Target, the E3 ubiquitin ligase NRDP1 from Paramuricea clavata: MACCPTEKEYGYEDSRFEKDVDENFHCSICYNVLKEPRMCRNNEHVFCLSCISEHLKVNSQTCPECNEHLSVDTLRRPRVLNNMLSKLRINCDYASRGCPEFTCVEGLETHVANCEFAPVFCSNENCGMEINKQDQVHHETEVCGYRKVKCHDCGHTGKLWEH

Starting nanobody, numbered sequentially along the chain: QVQLQESGGGLVQAGGSLRLSCAASGTTFKIIAMGWYRQAPGKERELVAGIFRKGLTYYADSVKSRFTISRDNAKNTVYLQMNSLKPEDTAVYYCAASESPGFDYPYWGQGTQVTVSS

Every structure and effect described here comes from computational prediction, and none is measured.

## Mutant 1

Q: What happens with isoleucine in place of both the nanobody's Lys54 (CDR2) and Gly102 (CDR3)?

A: The mutant is expected to be a much weaker binder. In the parent sequence, Lys54 rests against target Ser28 and Tyr31, and the Gly102 backbone hydrogen-bonds to target Glu54. The mutant cannot be placed reliably, and either swap could be responsible.

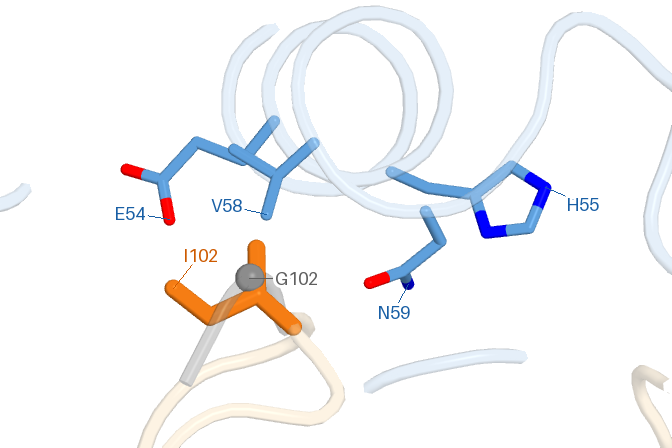
Isoleucine (orange) in place of Gly102 (gray), with target Glu54, His55, Val58 and Asn59 (blue). Dashes in these pictures mark polar contacts in a single prediction; the discussion ignores those that don't recur across predictions.

## Mutant 2

Q: How does CDR3 take tryptophan in place of Ser100 and phenylalanine in place of Gly102?

A: A much weaker binder is expected, with no dependable pose. Ser100 normally lies against target Tyr10, and Gly102 bonds to target Glu54. Two large rings may crowd this loop, or it may need glycine's flexibility.

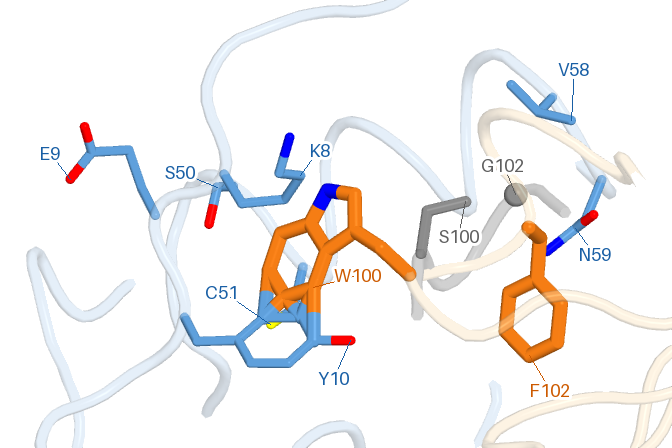
Tryptophan in place of Ser100 and phenylalanine in place of Gly102, with target Tyr10, Cys51 and Val58.

## Mutant 3

Q: What about arginine in place of Phe103, also in CDR3?

A: This too is expected to bind much more weakly. Phe103 only grazes target Asn59, and the mutant's placement is uncertain, so contacts do not explain the loss. The ring may support the loop's shape.

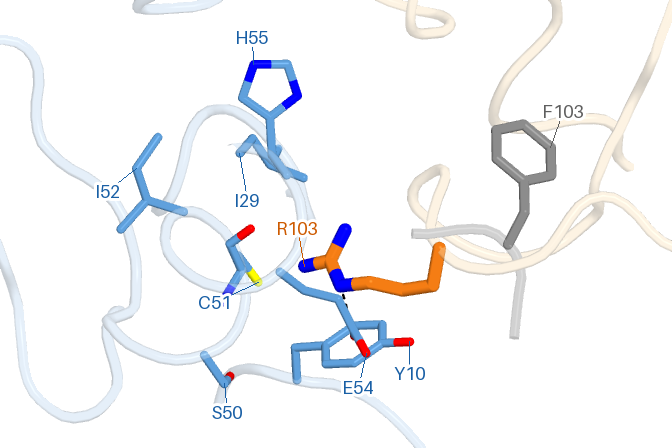
Arginine in place of Phe103, with target Tyr10, Ile29, Glu54 and His55.

## Mutant 4

Q: What does phenylalanine in place of Arg53 do in CDR2?

A: It is expected to give a weaker binder. Arg53 hydrogen-bonds to the backbone of target Cys30 and leans on target Tyr31. Phenylalanine's side chain cannot donate hydrogen bonds, a plausible cause, though no trustworthy pose confirms it.

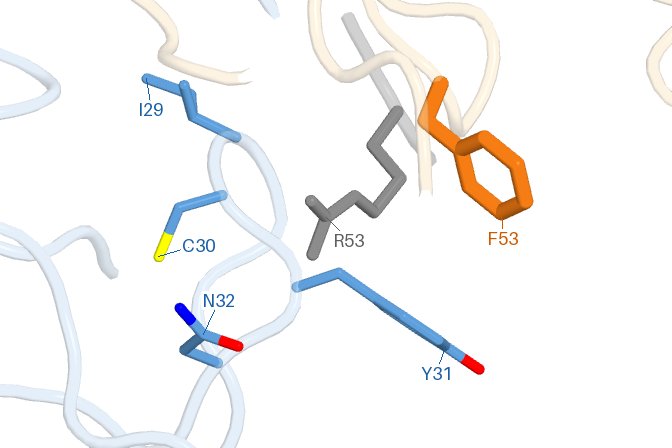
Phenylalanine in place of Arg53, with target Ile29, Cys30, Tyr31 and Asn32.

## Mutant 5

Q: How does the nanobody fare with only tryptophan in place of Lys54?

A: The prediction is a much weaker binder. Lysine lies along target Ser28 and Tyr31, whereas the mutant finds no convincing fit. This site may prefer a flexible, positive side chain to a bulky ring.

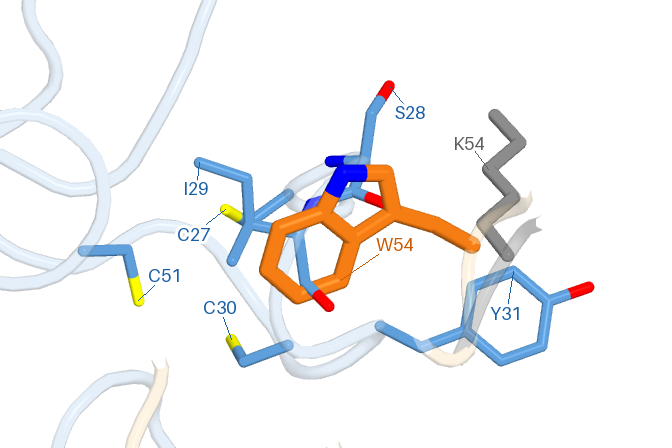
Tryptophan in place of Lys54, overlaid on the earlier design's pose, with target Ser28 and Tyr31.

## Mutant 6

Q: What follows from tyrosine in place of Phe52 in CDR2?

A: This mutant is expected to be a stronger binder. The ring keeps its contacts with target Ile29, His55 and Pro64, and gains hydrogen bonds to target His55 and Asn59. The hydroxyl appears to add polar partners without costing any packing. This becomes the parent sequence.

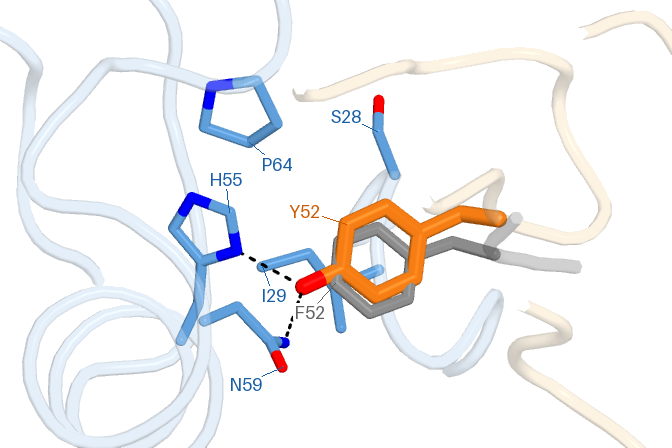
Tyrosine in place of Phe52, with target Ile29, His55, Asn59 and Pro64.

## Mutant 7

Q: What is the effect of serine in place of Phe29 in CDR1?

A: A stronger binder is expected, and the swap is kept. Neither residue touches the target consistently, but the nanobody's Ser100 gains a hydrogen bond to target Glu54. The benefit is probably indirect, perhaps through how the loops settle.

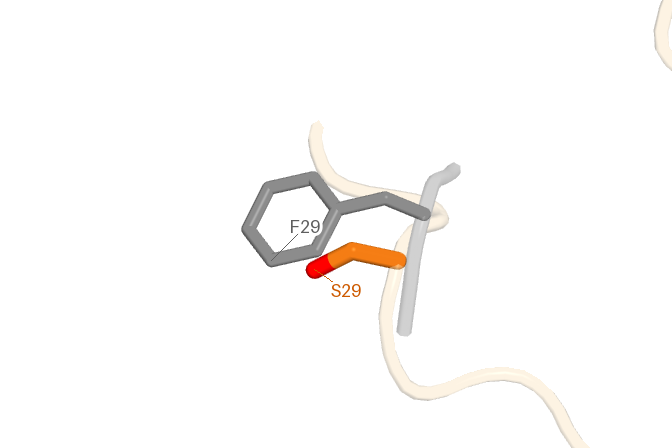
Serine in place of Phe29, with the earlier nanobody overlaid on the new pose and no target residue close enough to draw.

## Mutant 8

Q: What if CDR2 carries valine in place of Tyr52?

A: Binding is expected to be much weaker, and the pose becomes uncertain. Tyr52 sits against target Ile29 and His55 and hydrogen-bonds to His55 and Asn59. Valine lacks the hydroxyl and is probably too short to fill that space.

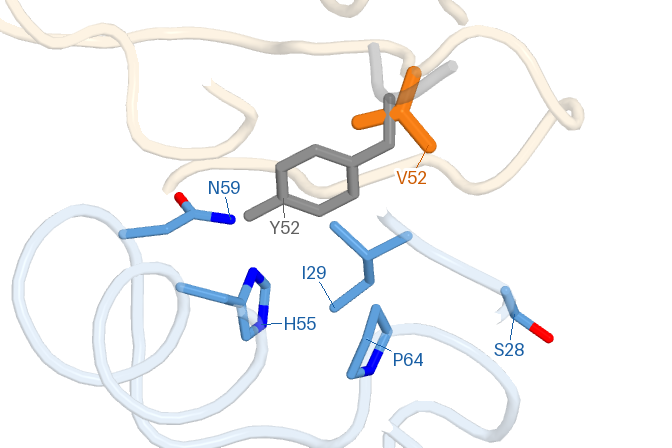
Valine in place of Tyr52, with target Ile29, His55, Asn59 and Pro64.

## Mutant 9

Q: How do phenylalanine in place of Lys30 (CDR1) and arginine in place of Lys54 (CDR2) fare together?

A: The pair is expected to make a weaker binder. Residue 30 only brushes target Glu13, before and after. Arg54 keeps the contacts with target Ser28 and Tyr31, adding a hydrogen bond to Ser28 and a salt bridge to target Glu23. These gains leave the decline unexplained. Removing a positive charge near Glu13 may matter, but neither swap is tested alone.

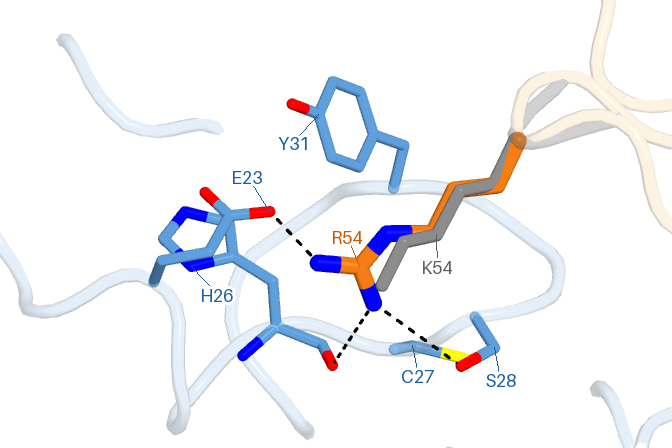
Arginine in place of Lys54, with target Glu23, Ser28 and Tyr31.

## Mutant 10

Q: What comes of valine in place of Ile32 in CDR1?

A: The expected result is a much weaker binder. Ile32 nestles against target Tyr10, Ile29 and Cys30, while valine, one carbon smaller, holds no lasting contact. The nanobody shifts, and despite some new packing elsewhere, it loses the hydrogen bonds from Arg53 to target Cys30 and from Ser100 to target Glu54. Isoleucine's reach seems to anchor the pose.

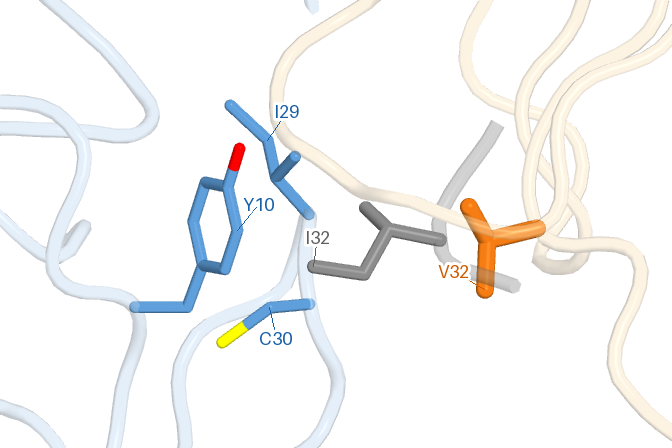
Valine in place of Ile32, with target Tyr10, Ile29 and Cys30.

## Mutant 11

Q: With Ser29 now in the nanobody, what does phenylalanine in place of Tyr52 do?

A: The reversal is expected to be a much weaker binder. Phenylalanine contacts target Ile29, His55 and Pro64, but the hydrogen bonds to His55 and Asn59 disappear, as does the one from Ser100 to target Glu54. Since only the hydroxyl is removed, a ring alone appears to fall short here.

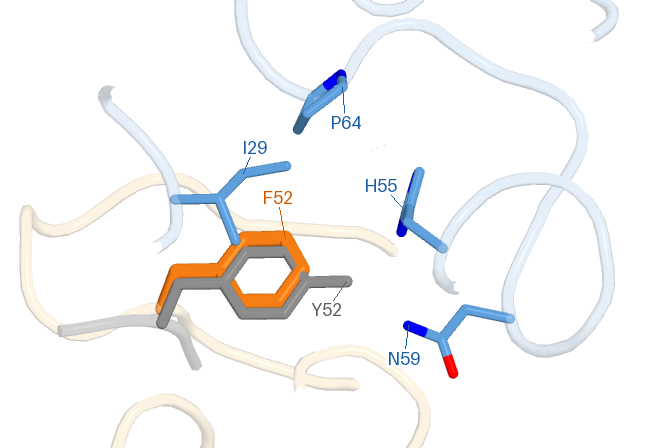
Phenylalanine in place of Tyr52, with target Ile29, His55, Asn59 and Pro64.

## Mutant 12

Q: What about asparagine in place of Tyr58 (CDR2) with tryptophan in place of Tyr105 (CDR3)?

A: A weaker binder is the expectation. Tyr58 lies against target His55 and Asn59, hydrogen-bonding to the latter, and Tyr105 touches target Pro5. Neither replacement keeps a stable contact, and Gly102 loses its bond to target Glu54. The cost could come from either swap.

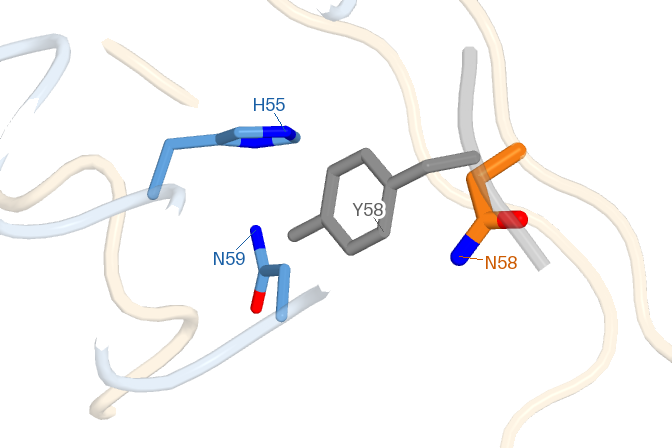
Asparagine in place of Tyr58, with target His55 and Asn59.

## Mutant 13

Q: What happens with serine in place of Ala33 in CDR1?

A: The mutant is expected to be a stronger binder and becomes the parent sequence. Neither residue steadily meets the target. Elsewhere, Arg53 gains a backbone-to-backbone hydrogen bond with target Ile29, and Pro101 reaches target His55. Meanwhile, Leu47's packing and Tyr52's hydrogen bond with target Asn59 are lost, as is Tyr58's contact with His55. A subtle reseating may account for the net gain.

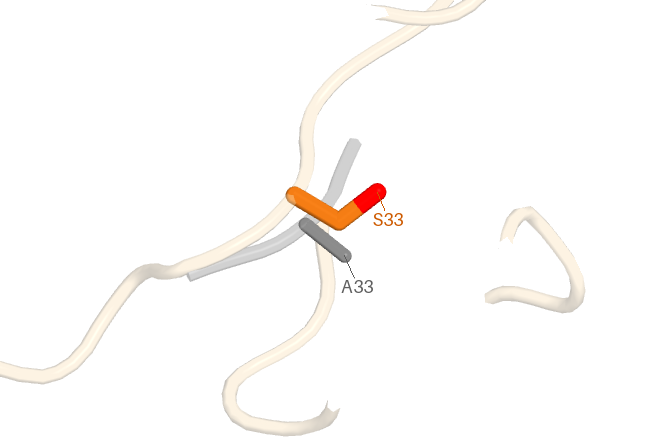
Serine in place of Ala33, with no target residue close enough to draw.

## Mutant 14

Q: How does CDR2 respond to leucine in place of Tyr52?

A: Leucine is expected to yield a much weaker binder, without a reliable pose. In the parent sequence, Tyr52 still contacts target Ile29 and hydrogen-bonds to target His55. Taken with valine and phenylalanine, this suggests that hydrophobic bulk cannot stand in for a ring bearing a hydroxyl.

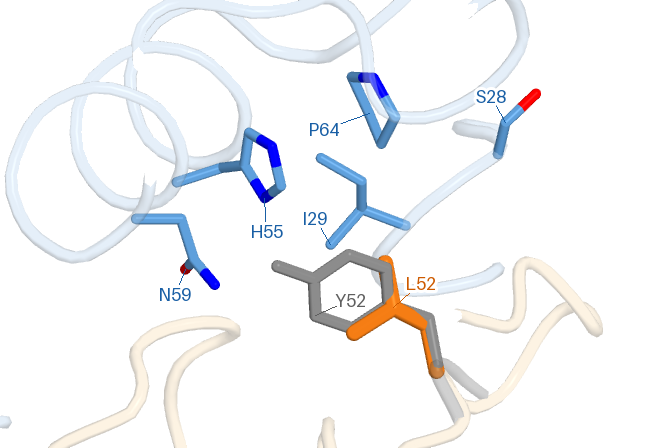
Leucine in place of Tyr52, overlaid on the earlier design's pose, with target Ile29, His55 and Asn59.

## Mutant 15

Q: What results from serine in place of Thr28 (CDR1) and histidine in place of Glu99 (CDR3)?

A: Together they are expected to make a stronger binder, and both are kept. Residue 28 has no consistent target contact in either form. Glu99 skims target Tyr10, and His99 skims both Tyr10 and target Glu7. The nanobody's Lys30 now forms a salt bridge with target Glu13 and a hydrogen bond to target Asn32. Removing a negative charge near this acidic stretch may help, though the swaps' effects cannot be separated.

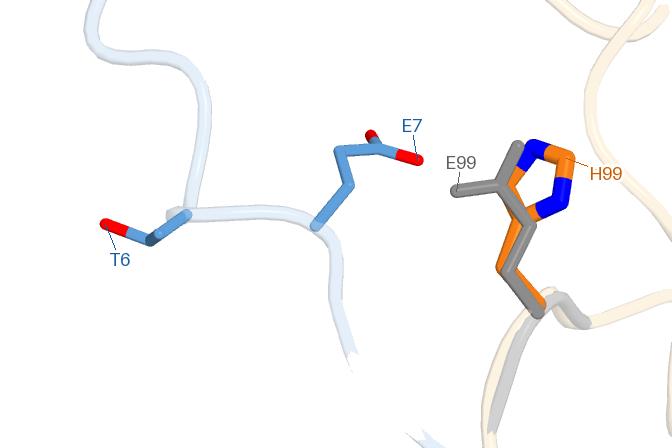
Histidine in place of Glu99, with target Thr6 and Glu7.

## What the predictions favor

The best design carries Ser28, Ser29, Ser33, Tyr52 and His99, and is expected to be a much stronger binder than the starting nanobody: QVQLQESGGGLVQAGGSLRLSCAASGTSSKIISMGWYRQAPGKERELVAGIYRKGLTYYADSVKSRFTISRDNAKNTVYLQMNSLKPEDTAVYYCAASHSPGFDYPYWGQGTQVTVSS

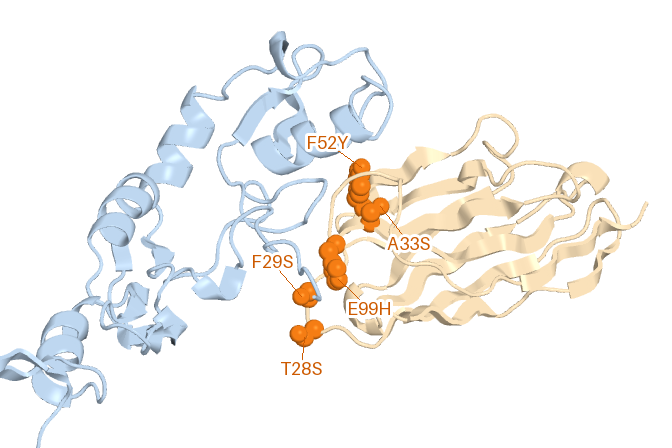
The final complex, with the target pale blue, the nanobody pale orange and side chains that differ from the start as orange spheres.

The predictions favor close hydrophobic packing around target Tyr10 and Ile29, supplied by the nanobody's Ile32 and Pro101. They also favor tyrosine at nanobody position 52, whose ring covers target Ile29 while its hydroxyl bonds to target His55. Leu56 extends the packing to target Pro64.

Around this center, the favored design has long, positive side chains: Lys30 pairs with target Glu13, Lys54 pairs with target Glu23, and Arg53 hydrogen-bonds to the target backbone. Serines at nanobody positions 29 and 33 appear to help indirectly.

The predictions argue against shortening Ile32, replacing Tyr52 with a purely hydrophobic residue, putting aromatic rings at nanobody positions 53 or 54, or putting arginine at 103. On the less certain evidence of paired swaps, they also favor keeping Ser100 and Gly102 small and retaining Tyr58 and Tyr105.